# Minibinder designs against the HTH bat-type domain-containing protein

Target sequence: MPYVELTVTIPADVWIGRLSRDYPDTRFRVLAATATDEMSAARIEVIGTAAARICEELRTYDAVTELEILETACHRRRVQLETTTTLVLTAIQSAGVPLRMPFEISDGTMALNTTIPQHQLSKLGESFREFGIEFTIQRIQPEADSESLLTDRQQWLLYEAIDRGYYDTPRRITLVELADELDLAKSTCSETLHRVEERVLKQFVTGDCEHQPDISIRAD

Starting binder sequence: SKLRLDRRAVRFALRVAKKGGKQMVKNAMRFLLNQARSDPLSLKVIIKGIEKHPDFKKKFLEFVKSQ

Predicted starting complex, target first:
């Protein structure tokens, strides 16, 4: 599954969007949060020199319906709150995306990192657009090239072949011996490993060419 | 007052789960797991609070194991 980094623009007319812009050096670290259509609950750390002032300002927002300070430290406050401001969390939850905690909000921008299938990433983008939420995909990385590249059976056979020394130089086991040990027909083992080799080698060449321009590989 | 807040968080999570559907139940369970990860004292209150809701507790324990 791809790893995704994205940023979400928080409207300036809601409390978190306004406060984070008014105090651009302050980080709002969200430790836990969830929402219904009507309400959100969150545990947040406010990190910055203005943390105490920000907590007092939080009490003045009608949208912040419950606020309690759990911990105080120099330039840090941990708070538990409830709020009627739900839009971004609702959009994320509607897409079924597991929101990785903690995440940070600063200067009107929410920074999110998640590992989700491509179709869920598409659903998240659709949800954000439906709710009128501006966002930017900063980076997409495959979580593991081999994981999405190979079926479970292909991956299992590759690991068995490696572990038993089929790919060693010199080999510790022959194809016939490997097939016999795994209780597979020789042809099944051969065909499956060939498909594994094709997928892995083609991925290596494509990835290698993108990151190492000095490498040139001819297909024959 | 931390006790009161953690009890309130449990009630909120149960309200989220009551909205229905498997996804909302997962959202509630994820919220409570993250609350517990943020403070060991919160875990005790959370476990106690969900004991009165055996179906949710069973799902929560299965959810935690899958993490």
């Amino acid at each position: 599954m791809p790893y995704v980094e994205l940023t979400v623009t928080i409207p300036a007319d809601v409390w978190i969007g306004r406060l984070s812009r008014d105090y651009p050096d302050t980080r709002f670290r969200v430790l836990a949060a969830t929402a219904t259509d009507e309400m959100s609950a969150a545990r947040i750390e406010v990190i910055g020199t203005a943390a105490a002032r920000i907590c007092e300002e939080l009490r003045t927002y009608d949208a912040v319906t419950e606020l309690e300070i759990l911990e105080t430290a120099c330039h840090r406050r941990r708070v538990q709150l409830e709020t009627t401001t739900t839009l971004v969390l609702t959009a994320i939850q509607s897409a079924g995306v597991p929101l990785r905690m903690p995440f940070e909000i600063s200067d009107g921008t929410m920074a999110l990192n998640t590992t989700i299938p491509q179709h869920q990433l598409s659903k998240l983008g659709e949800s954000f657009r439906e709710f009128g939420i501006e966002f930017t995909i900063q980076r997409i990385q495959p979580e593991a090239d081999s994981e999405s590249l190979l079926t479970d059976r292909q991956q299992w056979l590759l690991y068995e072949a490696i572990d038993r020394g089929y790919y060693d130089t010199p080999r510790r086991i022959t194809l016939v011996e490997l097939a016999d040990e795994l209780d597979l027909a020789k042809s099944t083992c051969s065909e499956t490993l060939h498909r594994v080799e094709e997928r892995v080698l083609k991925q290596f060449v494509t990835g290698d060419c993108e990151h190492q321009p000095d490498i040139s590989i001819r297909a024959d | 007052s931390k006790l009161r807040l953690d009890r309130r968080a449990v009630r909120f999570a149960l309200r989220v789960a009551k909205k229905g559907g498997k996804q909302m139940v997962k959202n509630a369970m994820r919220f409570l797991l993250n609350q517990a990860r943020s403070d060991p004292l919160s875990l005790k209150v959370i476990i106690k609070g969900i004991e009165k809701h055996p179906d949710f507790k069973k799902k929560f324990l299965e959810f935690v194991k899958s993490q």

Every structure and every effect on binding described here comes from a computer prediction, not a measurement.

## F31H

Q: What happens when histidine replaces Phe31 in the binder's helix 2?

A: Predicted affinity is far lower. Phe31 rests against the target's Ala32, Ala33, Thr34 and Ala41, a strand surface of small side chains. With histidine, the model cannot place the binder reliably, perhaps because the smaller, more polar ring suits this largely nonpolar patch poorly. The starting design remains the incumbent, the best so far.

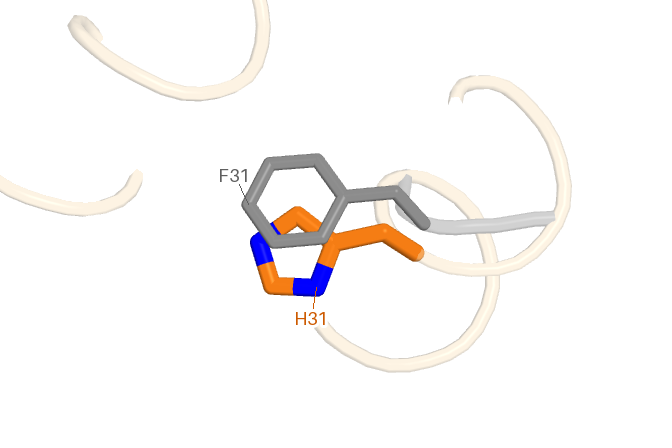
F31H with the old binder laid onto the new pose, in the close-up colours of gray for the old side chain, orange for the new and blue for any target residues. These views use one predicted model apiece and draw its polar contacts as dashes; the text goes by what most predictions agree on, which may be fewer bonds.

## L5F

Q: How does the design fare with phenylalanine for Leu5 in helix 1?

A: It is much less likely to bind, by the model. Leu5 fits against the target's Glu68, Leu70 and Gln80, whereas the phenylalanine design has no dependable binding arrangement. A rigid ring may be too bulky for this space. Leucine stays.

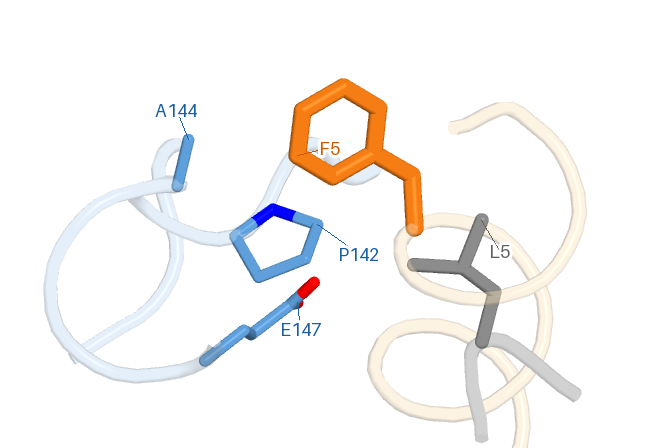
L5F with the old binder overlaid on the new pose, showing target Pro142, Ala144 and Glu147.

## L33Y

Q: What does tyrosine do in place of Leu33 in the binder's helix 2?

A: The replacement is predicted to be advantageous. Leu33 has no consistent partner, but the longer tyrosine reaches target Asp152. Elsewhere, binder Arg37 gains a hydrogen bond to the backbone of target Met101, the backbone of binder Leu5 bonds to target Gln80, and binder Pro40 meets target Leu182. The benefit may come from this wider settling as much as from the ring itself. This design becomes the incumbent.

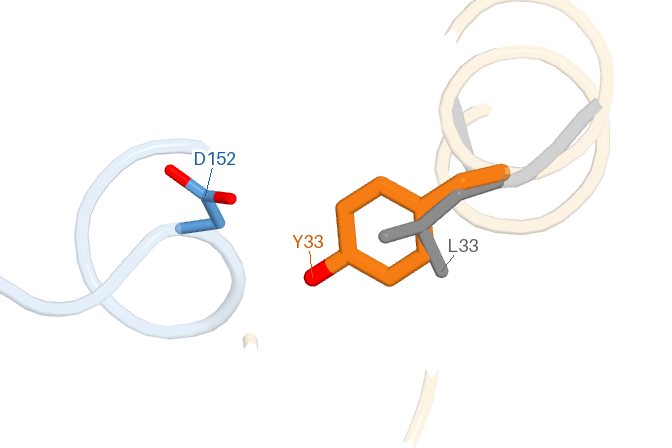
L33Y with the old binder overlaid on the new pose, showing target Asp152.

## N27S

Q: What follows when Asn27 in the binder's helix 2 becomes serine?

A: This is predicted to be severely damaging. Asn27 lies against target Gln93, and with serine the model finds no convincing complex. Serine's shorter side chain may fail to span the gap, although that is only an inference. The incumbent keeps asparagine.

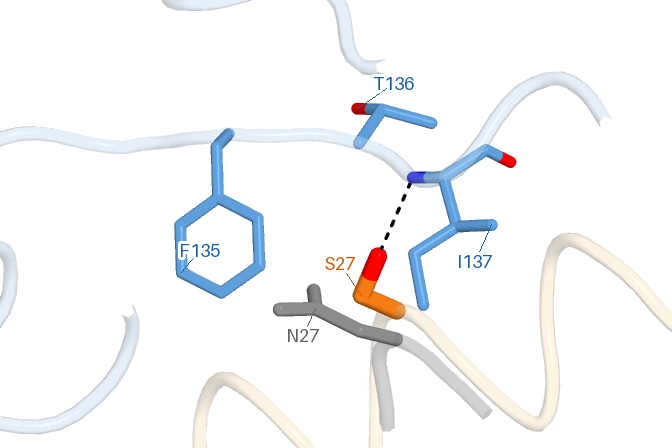
N27S with the old binder overlaid on the new pose, showing target Phe135, Thr136 and Ile137.

## Y33V

Q: How does valine compare with the incumbent's Tyr33?

A: Valine gives a much lower predicted affinity. Tyrosine leans on target Asp152, while the valine design's position on the target is uncertain. Losing that contact is unlikely to be the whole cause, since leucine also lacks it. Valine branches close to the backbone and may unsettle helix 2. Tyr33 is retained.

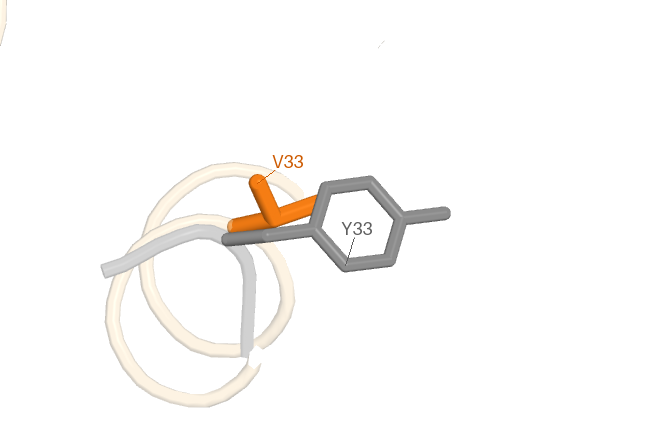
Y33V with the old binder overlaid on the new pose.

## L41G

Q: What is the effect of replacing Leu41, in the binder's helix 3, with glycine?

A: By the model, the design is more likely to bind. Leu41 only grazes target Asp183, and glycine has no lasting contact. Nearby, however, binder Asp39 gains salt bridges to target Arg43 and Arg78. Less bulk or a freer backbone may let the adjoining loop approach these arginines. L41G joins L33Y in the incumbent.

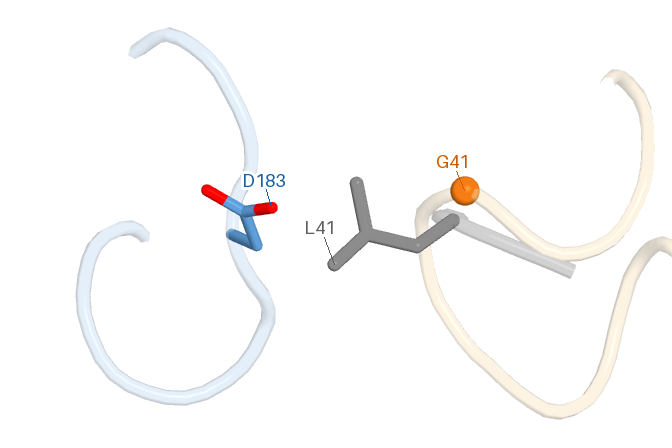
L41G beside target Asp183.

## D39F

Q: What if the binder's loop residue Asp39 becomes phenylalanine?

A: Predicted affinity is about the same. Aspartate pairs with target Arg43 and Arg78 but also sits near the negative charge of target Glu71. Phenylalanine gives up the salt bridges and lies against Glu71, so lost attraction may be balanced by new packing and relief from repulsion. Asp39 stays.

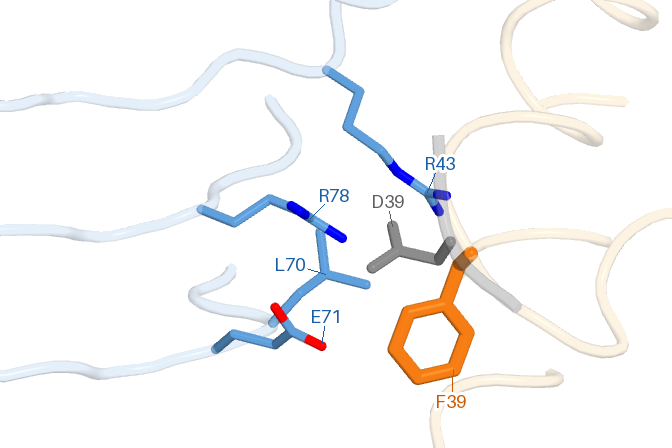
D39F among target Arg43, Leu70, Glu71 and Arg78.

## L5A

Q: How does the design respond to alanine in place of Leu5 in helix 1?

A: Its predicted affinity is higher. Alanine still touches target Glu68 and Gln80, though the contact with target Leu70 and the backbone hydrogen bond to Gln80 go. The backbone of binder Ser1 now bonds to target Glu68, binder Arg4 forms a salt bridge with target Glu66, and binder Phe12 reaches target Glu82. In exchange, binder Ser38 loses its hydrogen bond to target Arg43, and binder Asp39 its salt bridge to target Arg78.

A small side chain plausibly lets helix 1 sit better on the target's strands, which also fits the L5F result. L5A is carried forward.

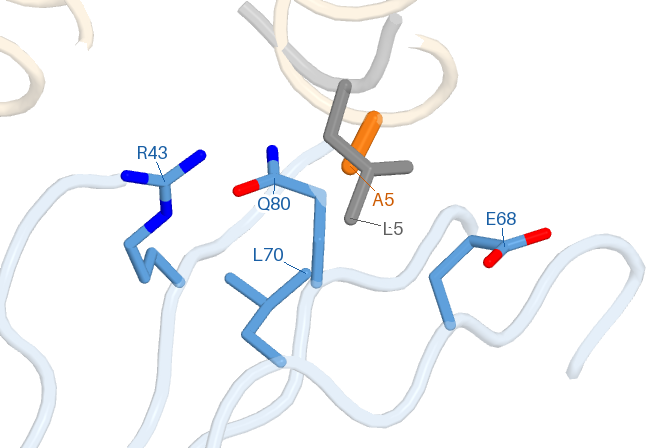
L5A with target Arg43, Glu68, Leu70 and Gln80.

## K26L

Q: What comes of exchanging Lys26 for leucine in the binder's helix 2?

A: The exchange is predicted to be tolerated, without gain. Neither side chain engages the target steadily. Elsewhere, binder Asp39 regains its salt bridge to target Arg78, while binder Arg37 lets go of target Asp152 and Trp156, shifts that may offset each other. The incumbent is unchanged.

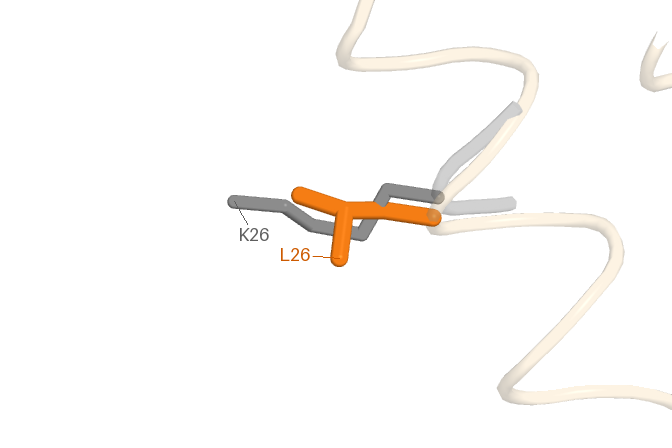
A close-up of K26L.

## K19H

Q: How does histidine perform in place of Lys19 in the binder's helix 1?

A: The model makes this design far less likely to bind. Both residues touch Thr36 in a target loop. Binder Asp39 and Arg37 shift just as in K26L, and binder Arg4 also loses its salt bridge to target Glu66. Lysine's charge or flexibility may matter, but the contacts do not explain so large a drop. Lys19 is kept.

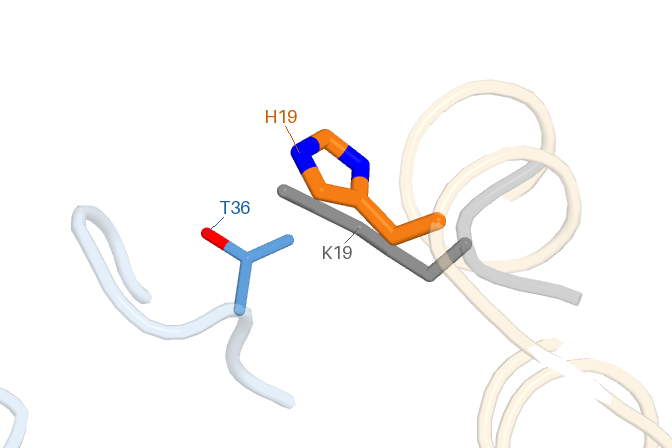
K19H next to target Thr36.

## F31Y

Q: What happens with tyrosine in place of the binder's Phe31?

A: Predicted affinity is essentially unchanged. The ring still covers target Ala32, Ala33, Thr34 and Ala41, and tyrosine adds a hydrogen bond to target Gln80. Binder Gln35, a helical turn away, loses its hydrogen bonds to target Gln80 and Arg43 and its contact with target Ala32. The hydroxyl appears to gain at its neighbour's expense. The incumbent retains Phe31.

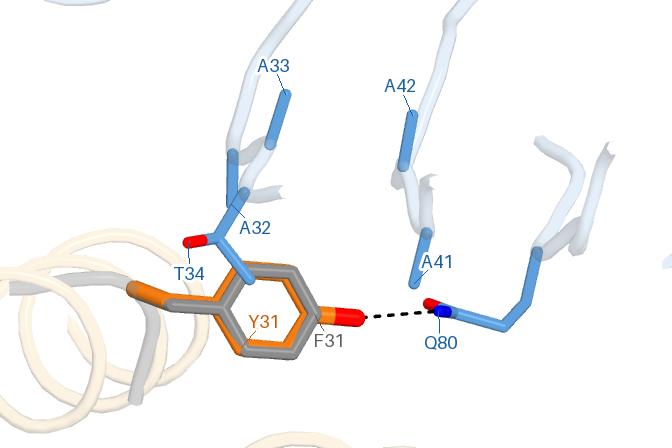
F31Y with target Ala32, Ala33, Thr34, Ala41, Ala42 and Gln80.

## F31M

Q: And with methionine in place of Phe31?

A: This replacement is predicted to be damaging. Methionine reaches target Ala32, Ala33 and Thr34 but misses Ala41. Binder Gln35 also parts from target Ala32 and loses its hydrogen bond to target Arg43, and binder Arg4 no longer pairs with target Glu66. Together with the histidine and tyrosine designs, this suggests that the patch prefers a broad, mostly nonpolar ring. Phenylalanine stays.

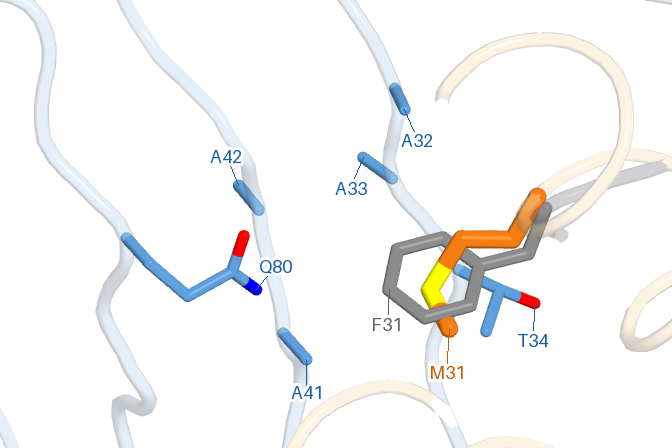
F31M with target Ala32, Ala33, Thr34, Ala41, Ala42 and Gln80.

## R37K

Q: How does lysine compare with Arg37 in the binder's helix 2?

A: The design is about as likely to bind, by the model. Arginine hydrogen-bonds to the target backbone at Met101 and Asp152 and rests on target Trp156. Lysine keeps the Met101 bond and touches Asp152, but no longer meets Trp156. Either long, positive hydrogen-bond donor seems to serve. The incumbent keeps Arg37.

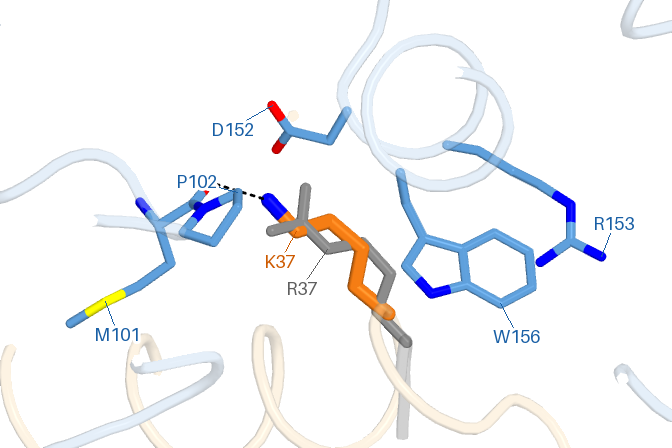
R37K amid target Met101, Pro102, Asp152, Arg153 and Trp156.

## Y33Q

Q: What results from putting glutamine in place of the binder's Tyr33?

A: Predicted affinity holds roughly level. In this incumbent, tyrosine only brushes target Asp152, and glutamine has no regular partner. Binder Arg37 loses its hold on target Met101, Asp152 and Trp156, while binder Ser38 and the backbone of binder Gln35 gain hydrogen bonds to target Arg43. The ring thus seems dispensable here, and glutamine may suit the helix better than valine does. Tyr33 remains.

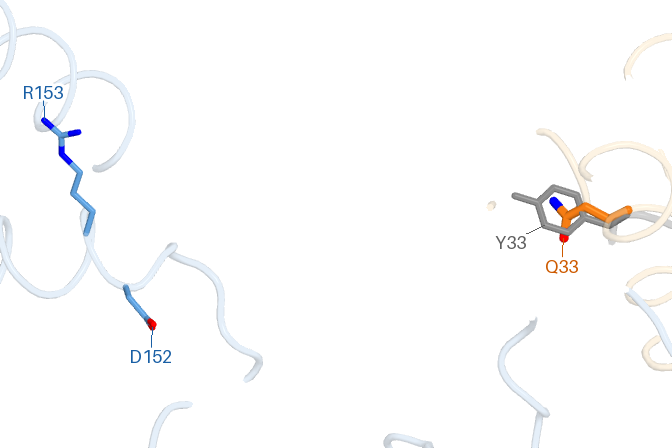
Y33Q near target Asp152 and Arg153.

## R30L

Q: What does leucine do in place of Arg30 in the binder's helix 2?

A: It is predicted to be tolerated, with no advantage. Arginine's contact with target Pro98 disappears, as does that of binder Arg37 with target Trp156, so these probably contribute little. The replacement is not adopted.

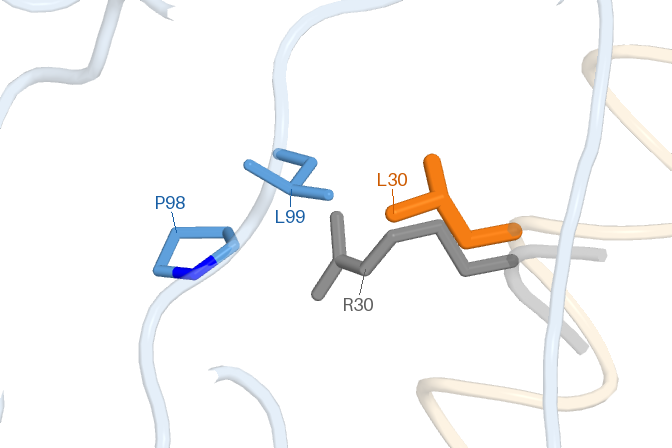
R30L beside target Pro98 and Leu99.

## L5A, L33Y and L41G together

The best design overall carries these three replacements, and its predicted affinity is far higher than that of the starting design.

Final binder sequence: SKLRADRRAVRFALRVAKKGGKQMVKNAMRFLYNQARSDPGSLKVIIKGIEKHPDFKKKFLEFVKSQ

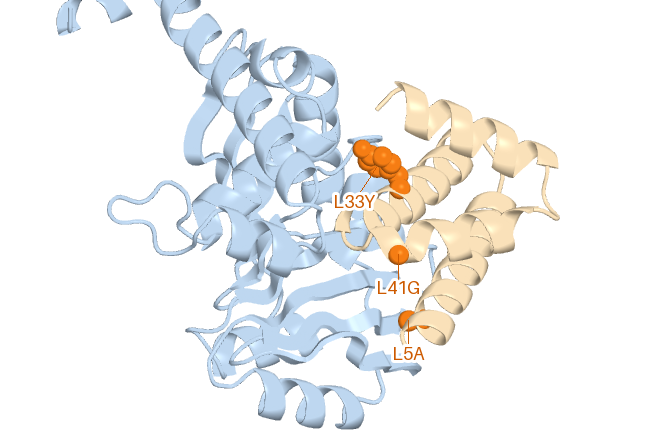
The whole final complex, with the target pale blue, the binder pale orange and the side chains changed by L5A, L33Y and L41G as orange spheres.

## What this target wants from a binder

The predictions favor phenylalanine or tyrosine at binder position 31, over target Ala32, Ala33, Thr34 and Ala41, and a small residue such as alanine at position 5, facing target Glu68 and Gln80. They also favor keeping binder Lys19 against target Thr36 and binder Asn27 against target Gln93. Glycine is preferred to leucine at binder position 41, tyrosine or glutamine serves at 33, and arginine or lysine at 37. Positions 26, 30 and 39 each accept the nonpolar replacement tried.

In the modelled complex, binder Arg4 and Arg8 meet the acidic patch of target Glu66, Glu68 and Glu82. Binder Asp6 and Gln35 engage target Arg43, and binder Phe12 covers the surface around target Thr34 and Ala41. None of these binder positions is varied, so their importance is inferred from contacts alone.

The predictions argue against histidine or methionine at binder position 31, phenylalanine at 5, histidine at 19, serine at 27 and valine at 33.